Researcher: The target is the PIN domain nuclease of a Bacteroidota toxin-antitoxin system.

Its sequence is MNLLLDTHIIIWFITNDDKLSKKIKDLIEDSKNKCFVSIASYWELSIKYTLGRLNLNSTIEEIFSIIEKSGFDILPITLNHIIQLSKLEHSHNDPFDRLMISQSIIEKLYMVSNDNYFPAYKIQLINK

The starting nanobody is QVQLVESGGGSVQAGGSLRLSCAASGYTLSGYAVAWFRQAPGKGDERVAVIYTKSGSTNYADSVKGRFTISQDNAKNTVYLQMNSLKPEDTALYYCASIKLGDGWTLDLNWGQGTQVTVSS

Predicted structure:
Amino acid sequence: MNLLLDTHIIIWFITNDDKLSKKIKDLIEDSKNKCFVSIASYWELSIKYTLGRLNLNSTIEEIFSIIEKSGFDILPITLNHIIQLSKLEHSHNDPFDRLMISQSIIEKLYMVSNDNYFPAYKIQLINK
Amino acid sequence: QVQLVESGGGSVQAGGSLRLSCAASGYTLSGYAVAWFRQAPGKGDERVAVIYTKSGSTNYADSVKGRFTISQDNAKNTVYLQMNSLKPEDTALYYCASIKLGDGWTLDLNWGQGTQVTVSS
């Protein structure tokens, strides 16, 4: 499967946080699956860091480096992803979630997230 | 002073074995995810093994499965990488990192400097 990981899933995976279920951990670790990280997740992390909602004892560049070295490919944003945003049937306030949902639709990816808003969208969702 | 230091690198002939150590000082590795990475000349970095020190679970890159074993010794505050059946393709700078998510979205990341492994045919 080709997976798109949301920002929380990425952080929980690289830190082995207990919030990451064994099911999702095993999917990400399975070498048959290809894992993507949206460039929007890096942007979201940068915003959280600037606002003091993400605290680091290192640099933001070092956190980005460990994400990349964990075997995740960066998924860039394209115009087709942006066009898809305008077509989303449901709306909620998180612009990063909506962009990643749009990317999962256009790129035909399995969206991996525990977010409570994602079940409302017509996407291939893997959660808890 | 927080520090993560690798040791045990060196030269070995193909088919040989080495054990690398990743030792922490100034903090405790328990509760961290600890990973070994390698950087071969002209190639990007590869995560070869990870141990989740809280659960003890491990994962390996396909290129090293069955040959490499990651383990922890909490009494020595050290993570090991046992490398068996070494191939020339395993020649690289090996380095470790520890990472943990604390309360309030606090990420704690430490890198080692690396230890060279050279495998000759």
């Amino acid at each position: 499967m080709n997976l798109l990981l949301d920002t929380h899933i990425i952080i929980w995976f690289i830190t082995n946080d207990d919030k990451l279920s064994k099911k999702i951990k095993d999917l990400i670790e399975d070498s048959k699956n290809k894992c993507f990280v949206s460039i929007a997740s890096y942007w979201e992390l940068s915003i959280k860091y600037t606002l003091g909602r993400l605290n680091l004892n290192s640099t933001i560049e070092e956190i980005f480096s460990i994400i990349e070295k964990s075997g995740f490919d960066i998924l860039p944003i394209t115009l087709n992803h942006i066009i898809q945003l305008s077509k989303l049937e449901h709306s909620h306030n998180d612009p990063f979630d909506r962009l990643m949902i749009s990317q999962s639709i256009i790129e035909k990816l399995y969206m991996v997230s525990n977010d409570n808003y994602f079940p409302a969208y017509k996407i291939q969702l893997i959660n808890k | 002073q927080v520090q993560l230091v690798e040791s045990g690198g060196g030269s070995v002939q193909a088919g040989g074995s080495l054990r690398l150590s990743c030792a922490a000082s100034g903090y405790t590795l328990s509760g961290y995810a600890v990973a070994w990475f390698r950087q071969a000349p002209g190639k990007g970095d590869e995560r070869v093994a990870v141990i989740y020190t809280k659960s003890g679970s491990t994962n390996y890159a396909d290129s090293v499965k069955g040959r490499f074993t990651i383990s922890q010794d909490n009494a020595k505050n050290t993570v090991y990488l046992q490398m068996n059946s070494l191939k020339p393709e395993d020649t690289a700078l090996y380095y470790c990192a520890s990472i943990k998510l604390g309360d309030g979205w606090t990420l704690d990341l430490n890198w080692g400097q690396g230890t060279q492994v050279t495998v000759s045919s």

Where is the site?

Modeller: It spans the target's helical residues around I11, T15, K25 and I66, and the loops around N16 and N55. Numbering is sequential along each chain, with no antibody scheme. All structures and binding effects here are computed rather than measured.

Researcher: Would a mutant with Y52L and N59F, both in CDR2, outcompete the starting nanobody?

Modeller: No, it is predicted to lose. The binder's Y52 lies against target N16 and K25 and hydrogen-bonds to E29, while leucine keeps only N16. F59 retains E29 and reaches K25. Either mutation could be responsible, and the parent sequence stays.

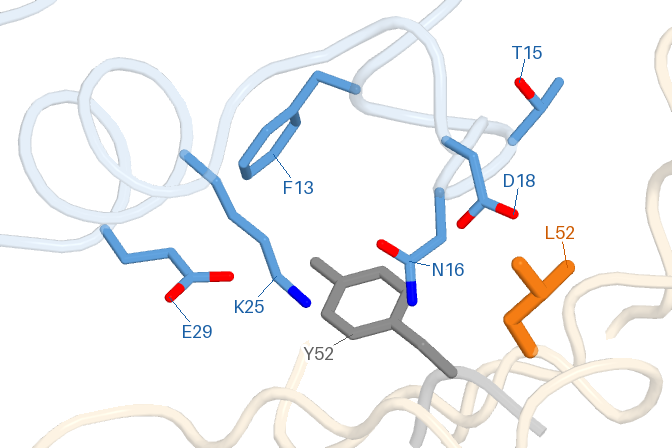
Y52L near target N16, K25 and E29, with the old side chain gray, the new one orange and target residues blue. Dashes in these pictures mark polar contacts in a single prediction; the text counts only contacts that most of the models share.

Researcher: Do T106Q and D108R in CDR3 leave affinity intact?

Modeller: Predicted affinity actually increases, so both enter the parent sequence. Q106 rests on target N55, as threonine does. R108 still touches target N57 but hydrogen-bonds to N55 instead. Arginine's reach may help, though the credit belongs to the pair.

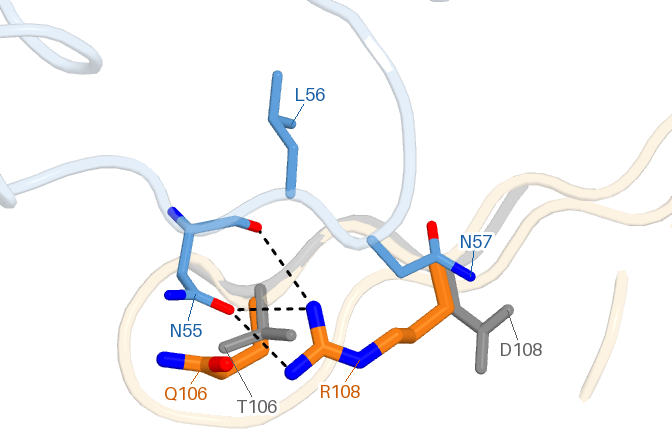
T106Q and D108R beside target N55, L56 and N57.

Researcher: Identify the impact of L107I, in CDR3, on binding strength.

Modeller: Predicted strength is about the same, and leucine stays. Both isomers sit against target I11, L54, L56 and I63 and make a backbone hydrogen bond to N55. This hydrophobic patch apparently accepts either shape.

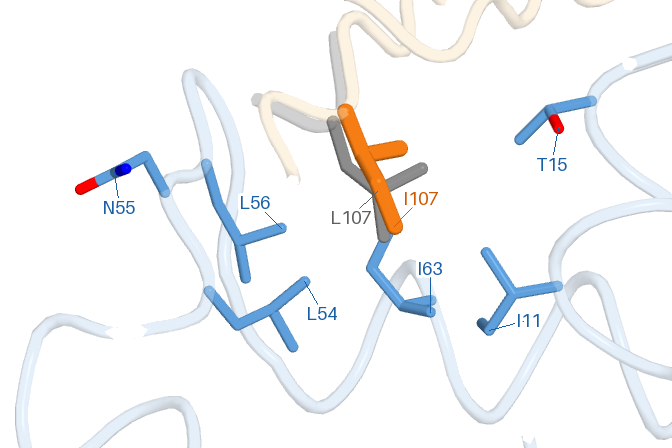
L107I among target I11, L54, L56 and I63.

Researcher: What do Y52D and the CDR3 mutation I99Y do to affinity?

Modeller: They reduce predicted affinity sharply, leaving no reliable pose, and are dropped. The parent's I99 nestles against target I14, T15 and I66, where tyrosine may be too bulky. Position 52 also loses its ring, so this mutant alone cannot assign blame.

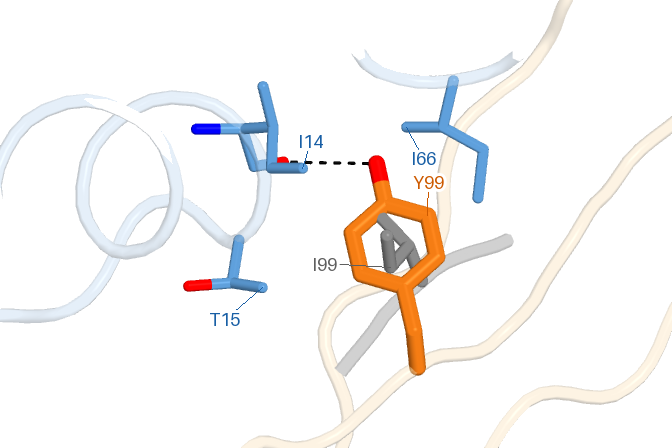
I99Y beside target I14, T15 and I66.

Researcher: If you tried Y52R with R108D, what would you anticipate?

Modeller: A predicted decline, so neither is kept. R52 trades tyrosine's contacts for a salt bridge to target D18, while the binder's K54 loses its own, perhaps through competition. D108 gives up the hydrogen bond to target N55 for one to N57.

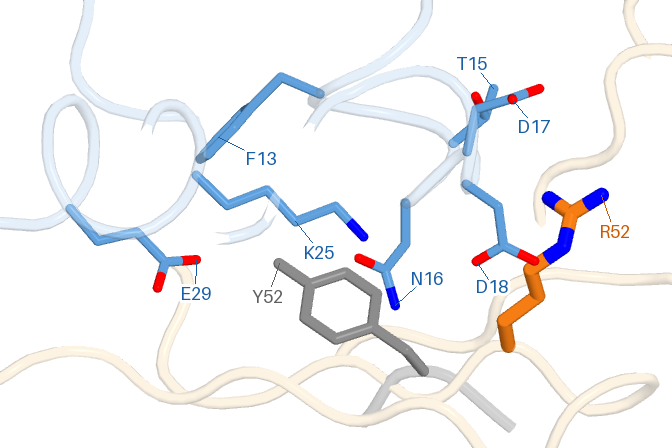
Y52R near target N16, D18, K25 and E29.

Researcher: Claim: N59Y with L107A binds better than the parent sequence. Agree or disagree?

Modeller: Disagree; it is predicted to bind far worse. Y59 adds contact with target K25 and a hydrogen bond to D26. A107 still bonds through its backbone but no longer covers I11, L54, L56 and I63. That vacancy is the likelier cause, though it is not isolated.

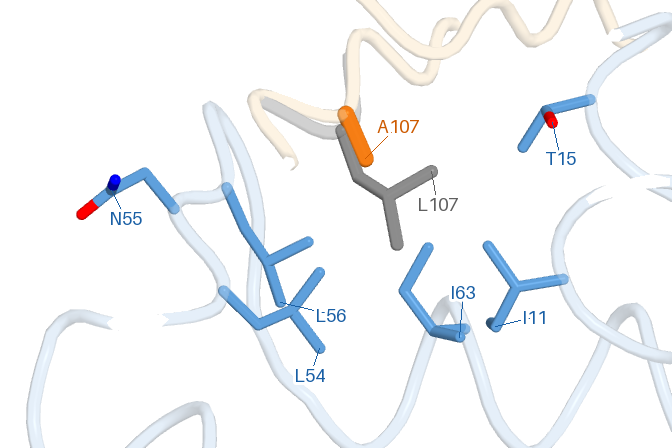
L107A facing target I11, L54, L56 and I63.

Researcher: Would L107M with R108H outcompete the parent sequence?

Modeller: No, it is expected to lose heavily. Methionine keeps leucine's partners, while H108 loses the hydrogen bond to target N55 and only grazes N57. Histidine's shorter reach or methionine's flexibility might contribute, but the contacts hardly explain so large a fall.

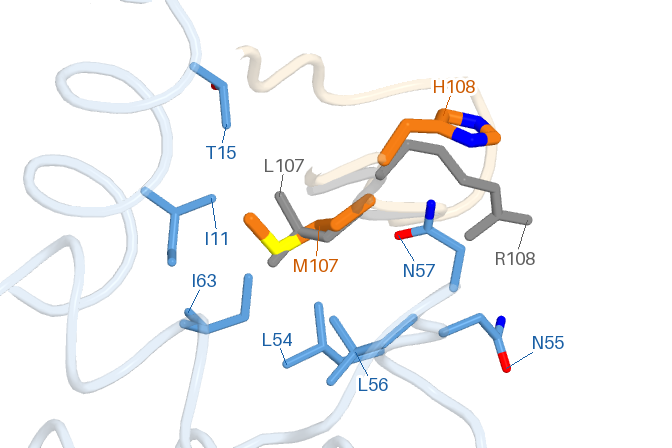
L107M and R108H near target L54, N55, N57 and I63.

Researcher: Do Y52R and the CDR3 mutation K100S leave affinity intact?

Modeller: No, predicted affinity drops steeply, and the mutant has no dependable pose. The parent's K100 only brushes target T15, so little direct contact is at stake there. Both mutants carrying R52 fare poorly, but each has a second mutation.

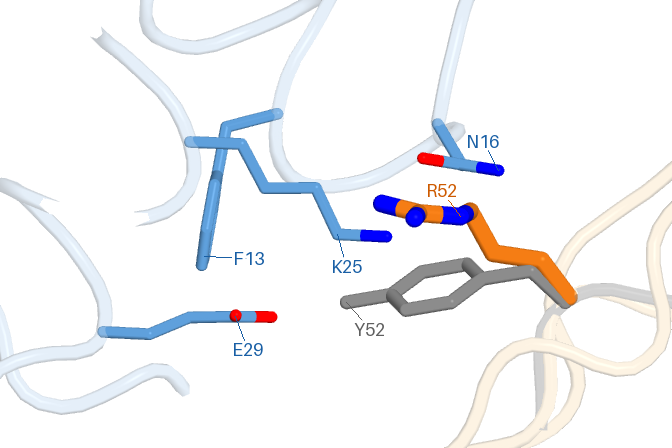
Y52R laid onto the parent's pose, near target F13, N16, K25 and E29.

Researcher: Identify the impact of L109F, in CDR3, on binding strength.

Modeller: Predicted strength decreases. Like leucine, phenylalanine touches target E62, I63 and I66 and keeps the backbone hydrogen bond to N57. The binder's nearby W111 loses contact with E62, however, suggesting that the ring crowds this spot.

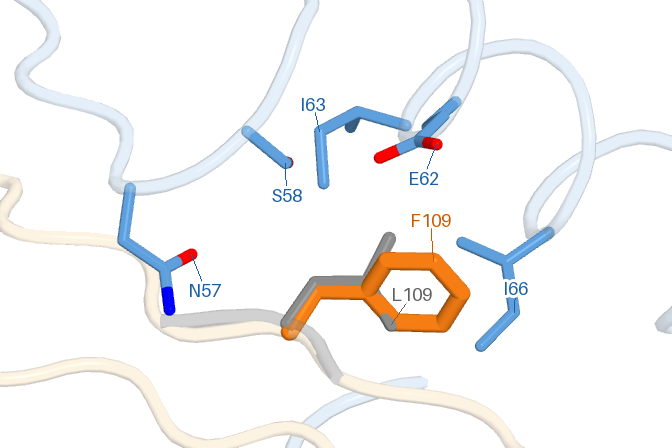
L109F against target N57, E62, I63 and I66.

Researcher: What do I99V and L101E, both in CDR3, do to affinity?

Modeller: They reduce predicted affinity greatly, and no trustworthy pose emerges. Valine shortens the side chain covering target I14, T15 and I66. Glutamate replaces a leucine lying on I11, T15 and D17, plausibly burying a charge beside another acid. Their shares cannot be separated.

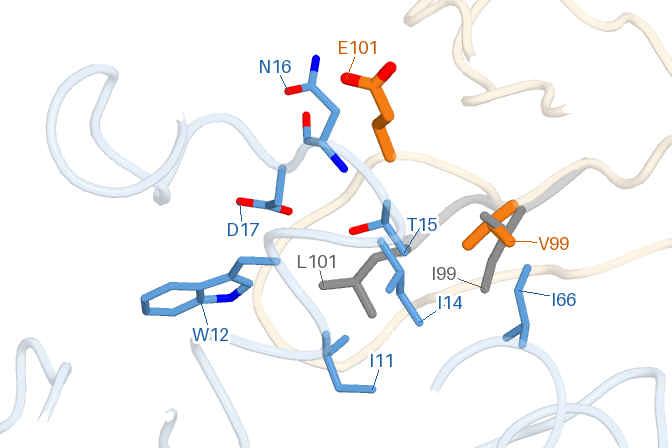
I99V and L101E laid onto the parent's pose, near target I11, T15, D17 and I66.

Researcher: If you tried Y52D alone, what would you anticipate?

Modeller: A predicted improvement, and it joins the parent sequence. Aspartate keeps target N16, gives up K25 and E29, and approaches the like-charged D18, while framework R47 gains contact with target F13. These contacts don't readily explain the gain. The result does implicate I99Y in the earlier pair's loss.

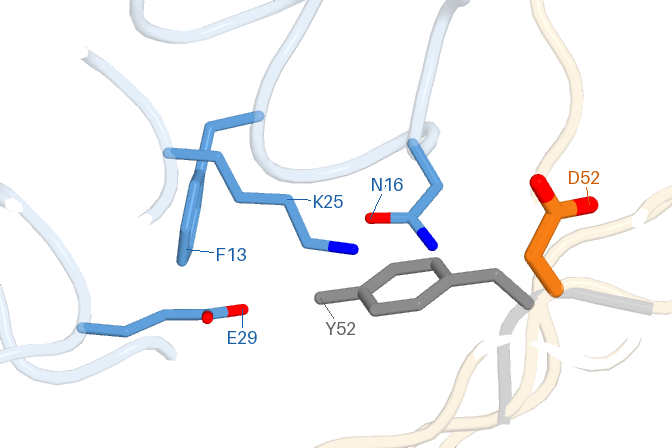
Y52D near target F13, N16, K25 and E29.

Researcher: Claim: W105Q, in CDR3, binds better than the parent sequence. Agree or disagree?

Modeller: Disagree; predicted binding is much weaker. Tryptophan covers target H8, I11 and L54, whereas glutamine keeps only L54 and the backbone bond to N55. The pose shifts, and CDR2 loses contacts with target N16, D18 and K25. The broad ring seems to anchor the binder.

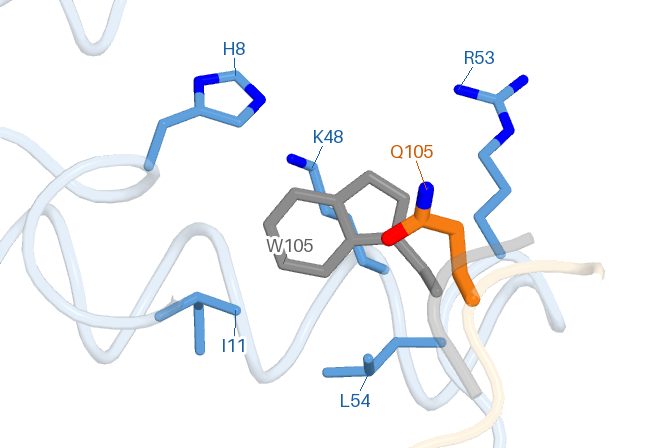
W105Q beside target H8, I11 and L54.

Researcher: Would L109Y outcompete the parent sequence?

Modeller: No, it is predicted to lose badly, with no credible pose. As with phenylalanine, a ring may fit poorly in leucine's place against target E62, I63 and I66, and the hydroxyl adds length and polarity.

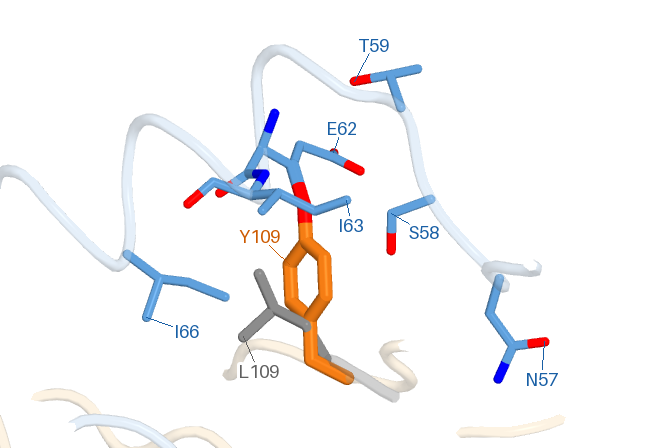
L109Y near target E62, I63 and I66.

Researcher: Do D52E and S57F, both in CDR2, leave affinity intact?

Modeller: No, modelled affinity falls a long way. E52 loses target N16 yet stays near D18, whose salt bridge with the binder's K54 disappears. F57 lies on target N16 and K25 but lacks serine's hydrogen bond to K25. Losing these polar pairings may outweigh the added packing.

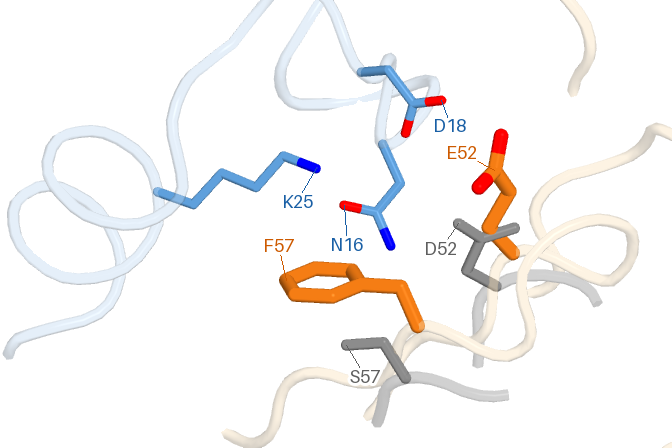
D52E and S57F near target N16, D18 and K25.

Researcher: Identify the impact of G104F with L107Y, both in CDR3, on binding strength.

Modeller: Predicted strength decreases drastically, and the pose is uncertain. G104 only skims target R53, while L107 occupies the hydrophobic patch around L54 and I63. Tyrosine could overfill that patch, or phenylalanine could distort the loop.

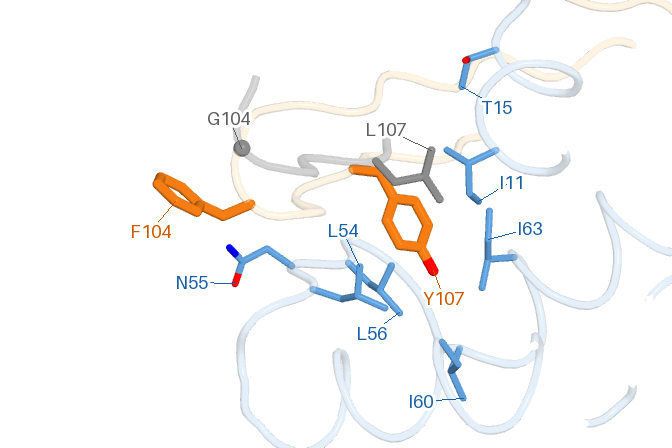
G104F and L107Y near target I11, L54, L56 and I63.

Researcher: What do A33V, in CDR1, and S57D do to affinity?

Modeller: They raise predicted affinity, and the parent sequence takes both. Alanine scarcely reaches the target, while valine settles onto T15 and N16. D57 turns serine's hydrogen bond with target K25 into a salt bridge. Fuller packing and charge pairing could each contribute.

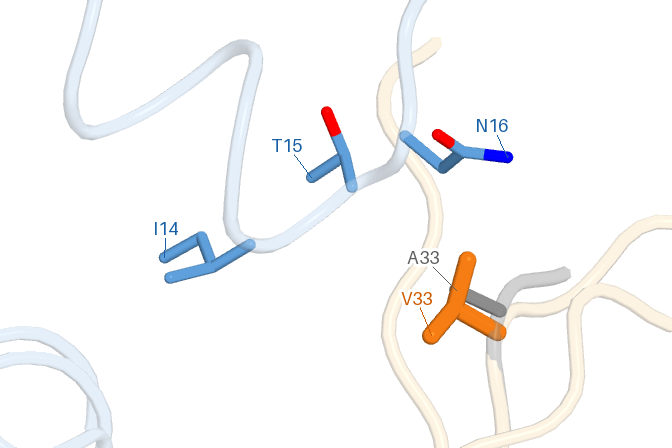
A33V beside target I14, T15 and N16.

Researcher: If you tried G104S, what would you anticipate?

Modeller: Essentially no predicted change, so glycine stays. Serine also makes only glancing contact with target R53, so a small side chain appears to be tolerated here.

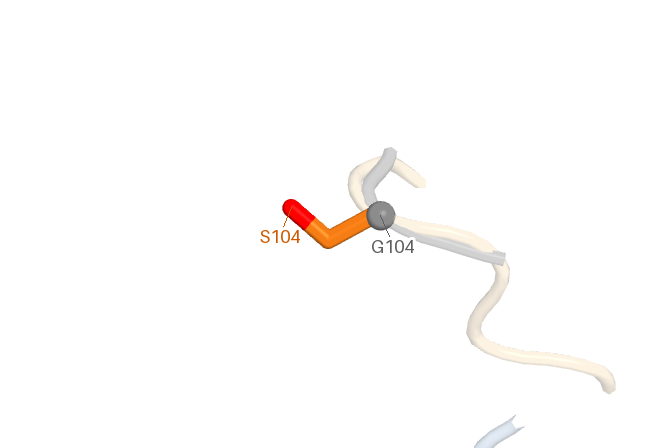
G104S, with no target residue close enough to be drawn.

Researcher: Which design is best overall?

Modeller: The one carrying A33V, Y52D, S57D, T106Q and D108R. It is predicted to bind far better than the start, with a confidently modelled interface.

Its sequence is QVQLVESGGGSVQAGGSLRLSCAASGYTLSGYVVAWFRQAPGKGDERVAVIDTKSGDTNYADSVKGRFTISQDNAKNTVYLQMNSLKPEDTALYYCASIKLGDGWQLRLNWGQGTQVTVSS

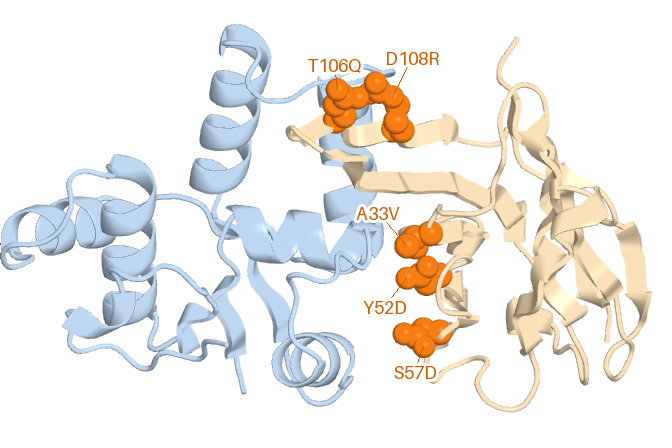
The final complex, with the target pale blue, the binder pale orange and side chains that differ from the start as orange spheres.

Researcher: What does this target want from a binder?

Modeller: The predictions favor a hydrophobic CDR3 core: tryptophan at 105 over target H8, I11 and L54, leucine or isoleucine at 107, and leucine at 109, with backbone hydrogen bonds to target N55 and N57. The binder's I99 and L101 complete that core around target T15.

At the edges, they favor aspartate at 52, which hydrogen-bonds to target N16 in the final model. V33 with D57 and Q106 with R108 are supported only as pairs. Framework D45 also forms a salt bridge with target K69, though no mutant probes it.

They disfavor aromatic rings at 109, probably tyrosine at 99, and glutamine in place of W105. Paired mutations also caution against alanine or tyrosine at 107, a charge at 101 and arginine at 52.